A leucine partway along a helix lay at the center of this site, flanked by a glycine and a cysteine, with a phenylalanine and an arginine one turn away. The target was a bacterial STAS domain-containing protein, possibly a single domain of it, and the binder was a nanobody. All structures, and all judgments of whether binding rose, fell or held, were computed rather than measured.

Target sequence: MTLRIVKISDGARTVLKLSGRIQARDIEKLREQMDGLIRGTVLDLQEVTLVDVEVVRFLGLCEAAGVELAHCSPYIREWLFREQVAGEES

Starting nanobody: EVQLVESGGGLVQPGRSLTLSCAASGFTISNRYMGWYRQAPGKQRELVAAIYEKYTLYADSVKGRFTISRDNAKNSIYLQMNSLRPEDTALYYCAAITRRNRGQSSYWGQGTQVTVSS

Backbone model:
Amino acid sequence: MTLRIVKISDGARTVLKLSGRIQARDIEKLREQMDGLIRGTVLDLQEVTLVDVEVVRFLGLCEAAGVELAHCSPYIREWLFREQVAGEES
Amino acid sequence: EVQLVESGGGLVQPGRSLTLSCAASGFTISNRYMGWYRQAPGKQRELVAAIYEKYTLYADSVKGRFTISRDNAKNSIYLQMNSLRPEDTALYYCAAITRRNRGQSSYWGQGTQVTVSS
Repeated sequence: MTLRIVKISDGARTVLKLSGRIQARDIEKLREQMDGLIRGTVLDLQEVTLVDVEVVRFLGLCEAAGVELAHCSPYIREWLFREQVAGEES
Repeated sequence: EVQLVESGGGLVQPGRSLTLSCAASGFTISNRYMGWYRQAPGKQRELVAAIYEKYTLYADSVKGRFTISRDNAKNSIYLQMNSLRPEDTALYYCAAITRRNRGQSSYWGQGTQVTVSS
């Protein structure tokens, strides 16, 4: 259930394969792995089981900044949408 | 009408600091992905820094030197630029970034010029 990160680089792209549960306390670790790699970086969510709301907010920031979210589950996509709609209704 | 207005650009010597400001009107920034971008002549526009809630992201070229911040009461974001280098010379834009756009932003300012030169 603990977050596991596998970093794969093919020269043009960097893929961070995430597995397990991502908790708010894991955000800084993930940010450090991504820092400076925004463009051309992919977060592969295929093996992610659970996320906290703080993680959803962080993933939204990553995507807005240009990071690709691969294999993002419909559950996480719906949650990302709800966070965006709440802000735009203000 | 939606508007983003940047200010604080100027001509400075290498090693100096500047603070850029971006005031938003026509919408509330508090629940939006906001960012600073820059474009040098002949280059593609690039992300400098982005902010949402307490979370920030920085381009590698500015990490440790620039700090993005947000003041919801003033409906504004800021970019503190320290240890400026000639390669930081660019037109700097404020943007409101939608969560579903891949590296695209919905609203842009006019830009404020930063020139770092001896």

With each chain numbered sequentially, that leucine was target Leu61, and binder Tyr33, Tyr52 and Leu57 all rested against it. Each design was made from the template, meaning the best variant so far, and compared with it.

The first design carried Leu57→Glu in CDR2, where the leucine had nestled among target Ile38, Phe58, Leu61 and Cys62. It was predicted to bind far more weakly and yielded no reliable pose. Burying a carboxylate among nonpolar side chains probably cost hydration without supplying a partner.

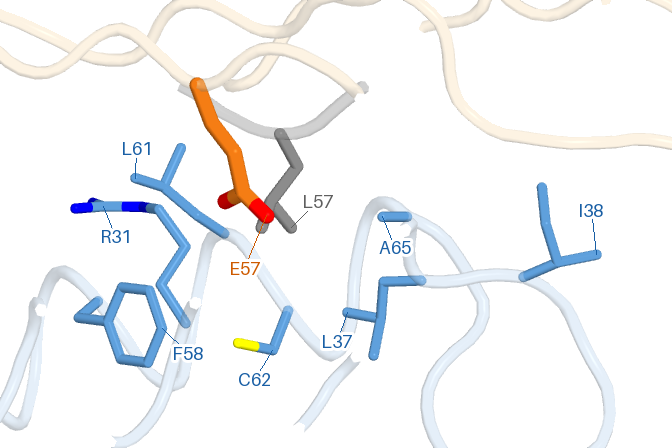
Leu57→Glu near target Ile38, Phe58, Leu61 and Cys62, with the old side chain gray, the new one orange and target residues blue. These views use one predicted model apiece and draw its polar contacts as dashes; the description keeps to bonds found in a majority of the models.

Thr98→Ala trimmed a CDR3 residue that had grazed target Gln84 and Glu88. Predicted binding was essentially unchanged, and the template stayed. Alanine made no lasting contact, suggesting that the threonine had contributed little.

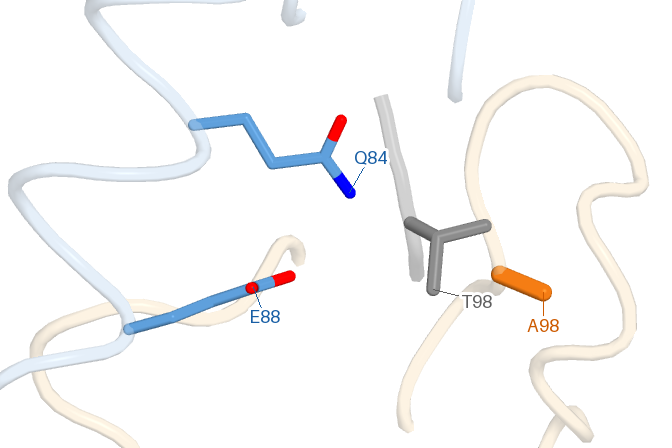
Thr98→Ala beside target Gln84 and Glu88.

In CDR1, Thr28→Asp was paired with Tyr33→His. The threonine had brushed target Ser90, while the tyrosine had covered target Gly60, Leu61 and Ala64. The pair underperformed in silico. Asp28 lightly touched target Gly87, and His33 kept the tyrosine's partners while adding a hydrogen bond to the Leu61 backbone. The smaller, more polar ring may have covered the helix less well, although neither mutation was tested alone.

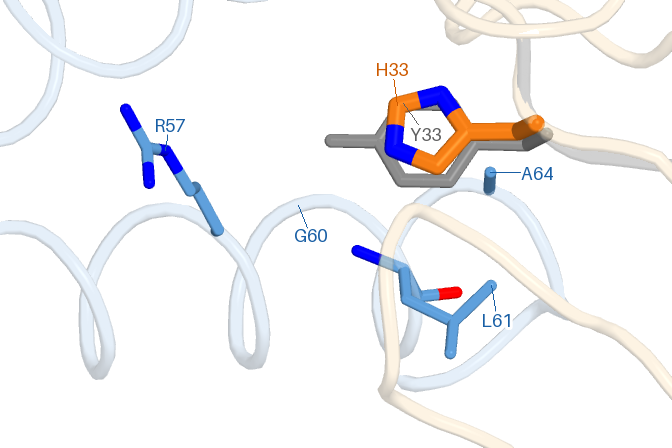
Tyr33→His against target Gly60, Leu61 and Ala64.

Tyr58→Phe removed a CDR2 hydroxyl from the fringe of target Gly36 and Ile38, and Arg102→Asp reversed a CDR3 charge that had no regular partner. The design performed on a par with the template and was not kept. Both positions remained peripheral, and new contacts from binder Arg99, including a salt bridge to target Glu63, brought no net gain.

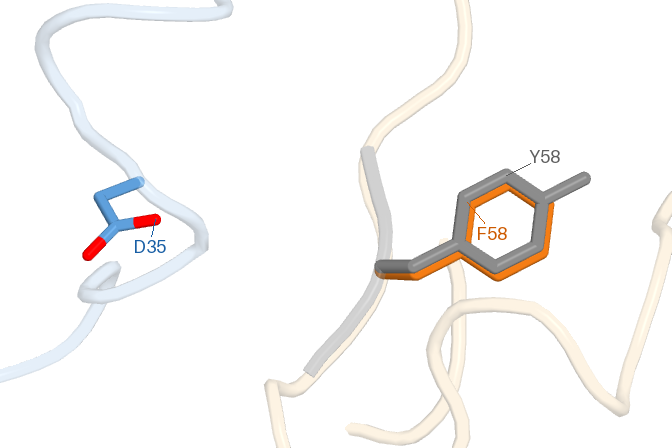
Tyr58→Phe near target Asp35.

Tyr33→His returned alongside Ile97→Trp in CDR3, changing two residues that had both leaned on target Ala64. Together they were predicted to weaken binding. The complex could not be placed with confidence, so contacts offered no explanation.

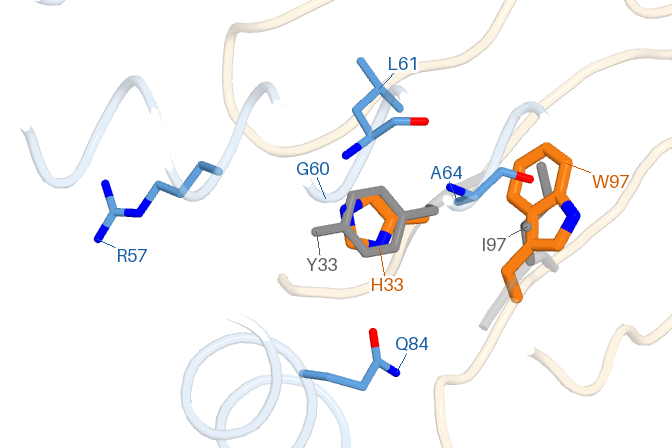
Tyr33→His and Ile97→Trp around target Leu61, Ala64 and Gln84.

Next came Glu53→Leu in CDR2 with Thr98→Glu. The old glutamate had only skimmed target Arg57, as the threonine had skimmed target Gln84 and Glu88. This design outperformed the template in silico and replaced it. Leu53 lay against Arg57, while binder Arg99 engaged target Gly60, Glu63 and Leu80. Because Glu98 sat near the like charge of Glu88, the leucine seemed the likelier contributor.

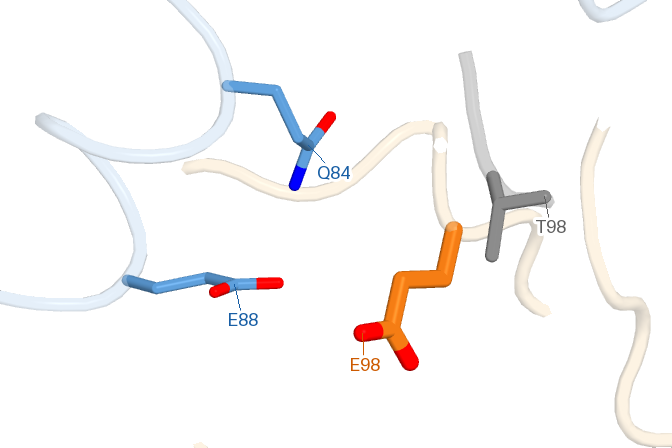
Thr98→Glu beside target Gln84 and Glu88.

Ala50→Arg replaced a CDR2 methyl group that had just reached target Leu61 and Ala65. Predicted binding weakened sharply, and no dependable pose emerged. There was probably neither room for an arginine nor a partner for its charge.

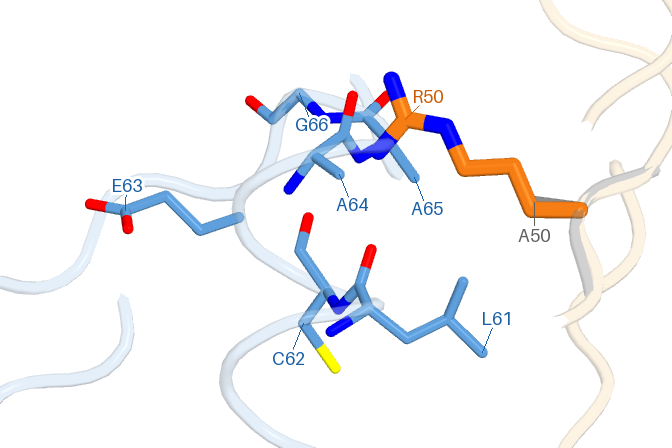
Ala50→Arg laid onto the earlier pose, near target Leu61, Ala64 and Ala65.

Gln104→Asn shortened a CDR3 side chain that had made glancing contact with target Glu63 and Ala64. The variant was predicted to bind more tightly and became the template. Asn104 hydrogen-bonded to the backbone of both residues, and binder Arg99 settled against target Gly60, Glu63 and Ala64. Carbonyls near a helix end often lack partners, and the shorter amide was apparently better placed to meet them.

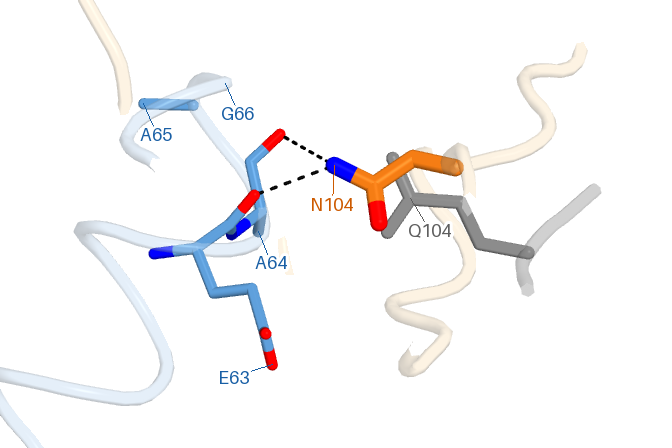
Gln104→Asn near target Glu63 and Ala64, with the old binder laid onto the new pose.

Leu53→Glu put the original residue back where leucine had rested on target Arg57. The reversion underperformed in silico. Glutamate hardly touched the arginine, and the salt bridge from binder Lys54 to target Glu54 disappeared. An arginine offers methylene groups and a flat face as well as a charge, and covering it seemed to matter more here than supplying an opposite charge.

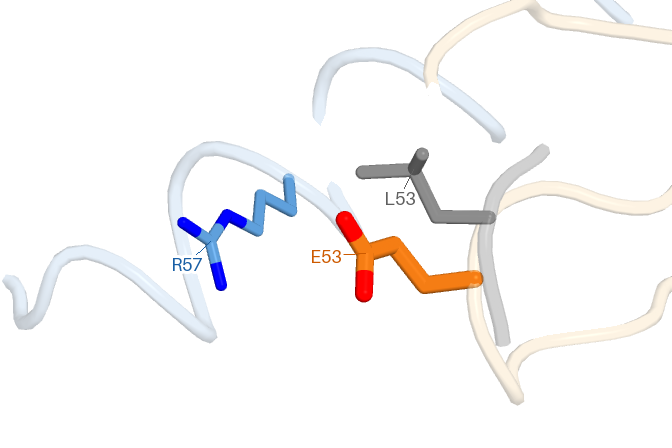
Leu53→Glu beside target Arg57.

Thr56→Leu, at a CDR2 position loosely touching target Arg31, Phe58 and Leu61, was combined with Asn104→Ile, which replaced the amide bonded to the helix end. The design was predicted to bind more weakly. Leu56 made a backbone hydrogen bond to Arg31, but Ile104 only grazed target Glu63, and binder Arg99 lost packing. The loosened hold on the helix end was a plausible, though not isolated, cause.

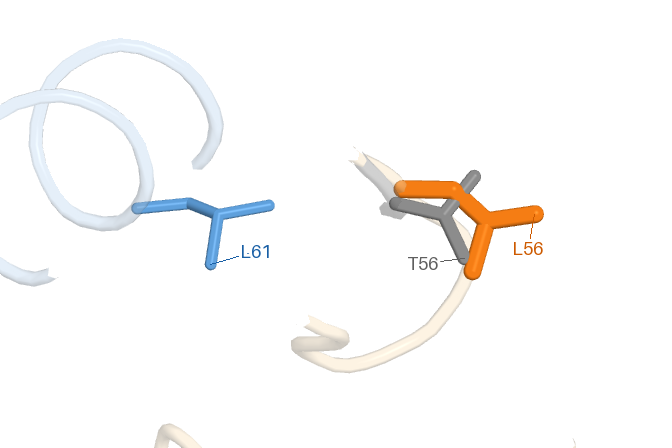
Thr56→Leu near target Leu61.

Another design combined Tyr55→Leu, Arg100→Gly and Asn101→Tyr. The CDR2 tyrosine had spanned target Ile27, Glu54, Arg57 and Phe58, whereas in CDR3 the arginine had no steady partner and the asparagine had brushed target Arg77. It underperformed the template in silico. Tyr101 reached target Phe81, but Leu55 kept only Arg57 and Phe58, suggesting that the lost ring outweighed the added one.

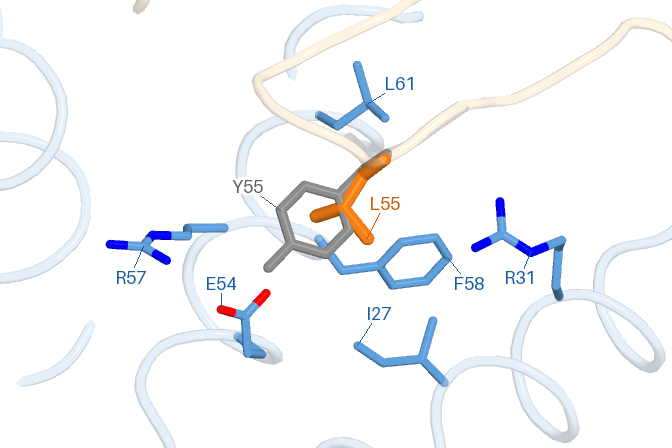
Tyr55→Leu among target Ile27, Glu54, Arg57 and Phe58.

Tyr33→Trp enlarged the ring lying over target Gly60, Leu61 and Ala64. The mutation was predicted to weaken binding greatly and left the pose uncertain. Taken with the histidine designs, this suggested a shallow surface closely matched to tyrosine's size and shape.

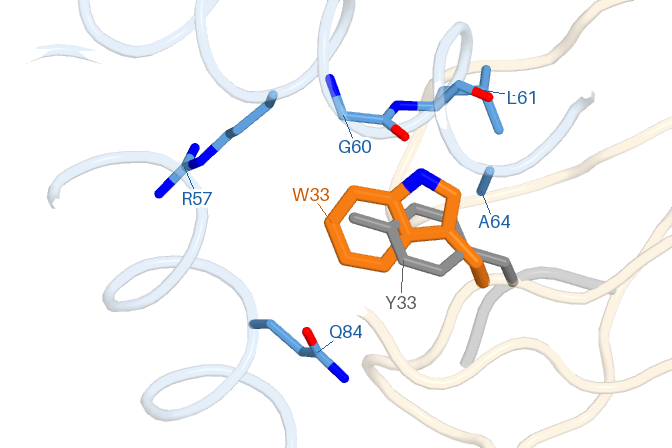
Tyr33→Trp against target Gly60, Leu61 and Ala64.

Leu53→Ile moved the branch point of the side chain covering target Arg57. Predicted binding held level, so leucine stayed. Isoleucine covered the same arginine, implying that nonpolar surface counted for more than exact shape.

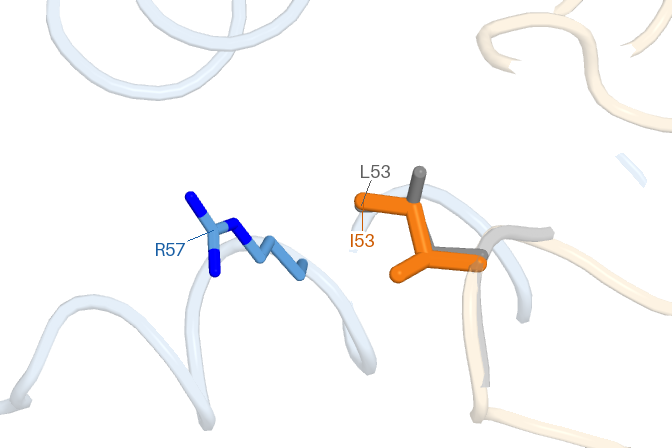
Leu53→Ile beside target Arg57.

Tyr52→Trp and Tyr55→His changed two CDR2 rings, the first lying on target Arg57 and Leu61, the second reaching across to target Ile27. The design underperformed by a wide margin in silico. Trp52 added contacts with target Glu83 and Gln84, and His55 hydrogen-bonded to target Glu54 but lost Ile27. Binder Arg99 also let go of target Leu80. The additions perhaps could not repay the lost nonpolar packing, but the two mutations could not be separated.

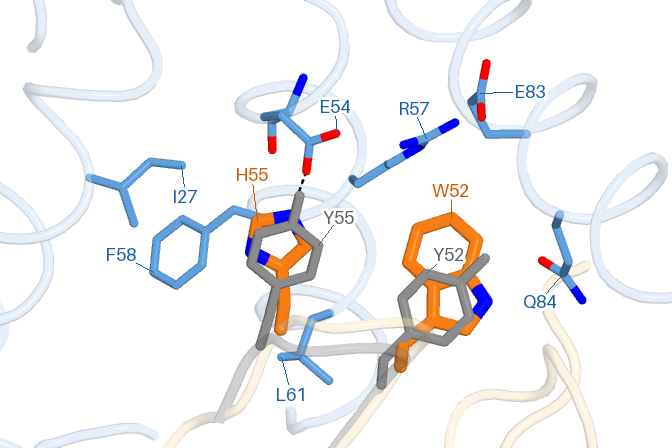
Tyr52→Trp and Tyr55→His among target Ile27, Glu54, Arg57, Leu61 and Glu83.

Tyr55→Met and Asn104→Thr replaced the ring at target Ile27 and the amide at target Glu63 and Ala64. Much weaker binding was predicted. Met55 kept the ring's other partners but missed Ile27, and Thr104 had no stable contact. Loosening two separate anchors probably compounded the loss.

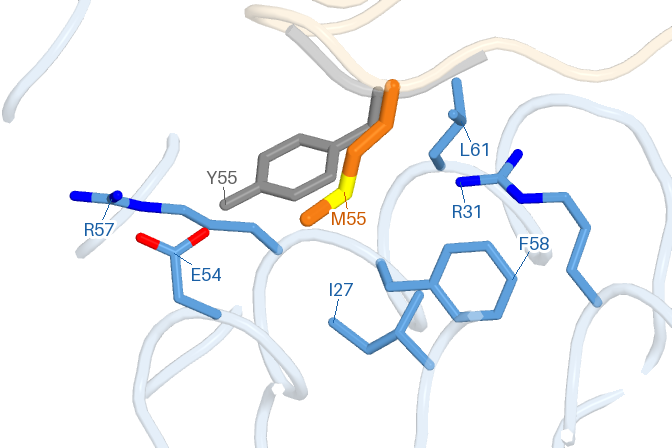
Tyr55→Met among target Ile27, Glu54, Arg57 and Phe58.

Leu53→Phe, Lys54→Val and Ser106→His came together. The leucine had covered target Arg57, the lysine had paired with target Glu54, and the CDR3 serine had made no consistent contact. Predicted to bind more tightly, this design became the template. Phe53 lay on Arg57, while Val54 and His106 had no steady partners. An aromatic face can attract an arginine's cation, which may have offset the lost salt bridge, but no single mutation could be credited.

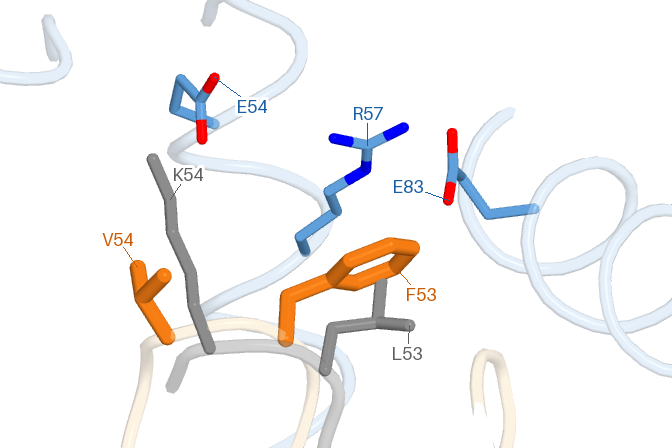
Leu53→Phe and Lys54→Val near target Glu54, Arg57 and Glu83.

Asn104→Trp put a large ring where the amide had bonded to the backbone of target Glu63 and Ala64. The variant roughly matched the template in silico, and asparagine was retained. Tryptophan pressed against both residues, binder Arg99 lost its packing there, and binder Arg32 gained a salt bridge to target Glu88. One set of interactions apparently substituted for another.

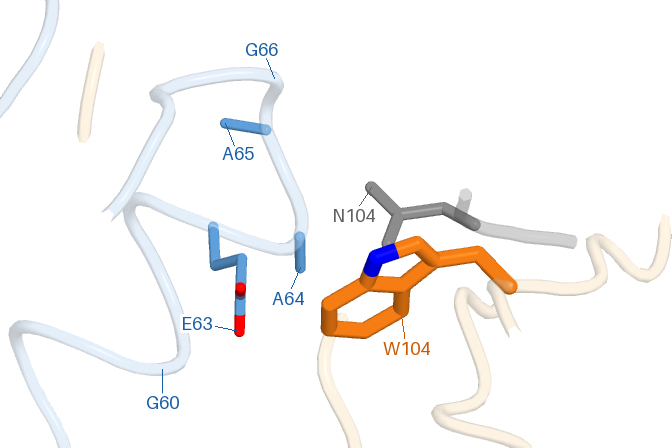
Asn104→Trp near target Gly60, Glu63 and Ala64.

Asn101→Pro altered a CDR3 residue with no persistent target contact. It made no appreciable difference to predicted binding and was not adopted. Proline also stayed off the target, and the loop seemed to tolerate its restricted backbone.

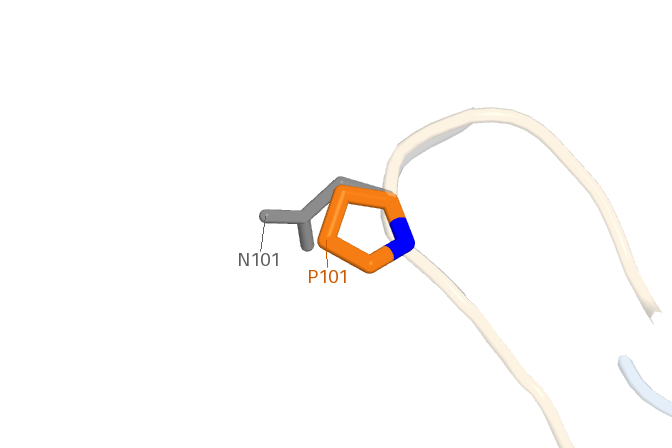
Asn101→Pro, with no target residue close enough to be drawn.

The best design overall carried Glu53→Phe, Lys54→Val, Thr98→Glu, Gln104→Asn and Ser106→His. It was predicted to bind far more tightly than the starting nanobody, with a confidently modelled interface.

Final nanobody: EVQLVESGGGLVQPGRSLTLSCAASGFTISNRYMGWYRQAPGKQRELVAAIYFVYTLYADSVKGRFTISRDNAKNSIYLQMNSLRPEDTALYYCAAIERRNRGNSHYWGQGTQVTVSS

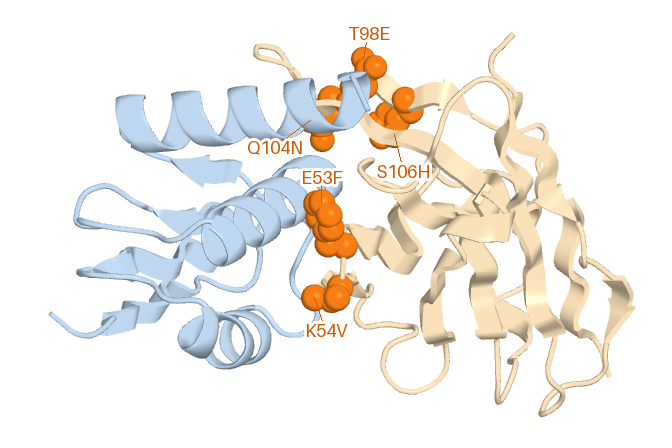
The whole final complex, with the target pale blue, the binder pale orange and side chains that differ from the start as orange spheres.

The predictions favored a closely fitted nonpolar cover for the helix around target Leu61. On the binder, this meant tyrosine at 33, leucine at 57, a small residue at 50, and the tyrosines at 52 and 55, although those two were changed only in combination. Target Arg57 was better met by a hydrophobic side chain at binder position 53 than by an acid. The helix end at target Glu63 and Ala64 suited either hydrogen bonds from asparagine or packing from tryptophan at binder position 104, while binder Arg99, never varied, bridged to target Leu80 and Gln84. Binder positions 58, 98, 101 and 102 tolerated change. The predictions disfavored charged replacements at binder positions 50 and 57, resizing the ring at 33, and residues at 55 that gave up target Ile27, even when they added hydrogen bonds.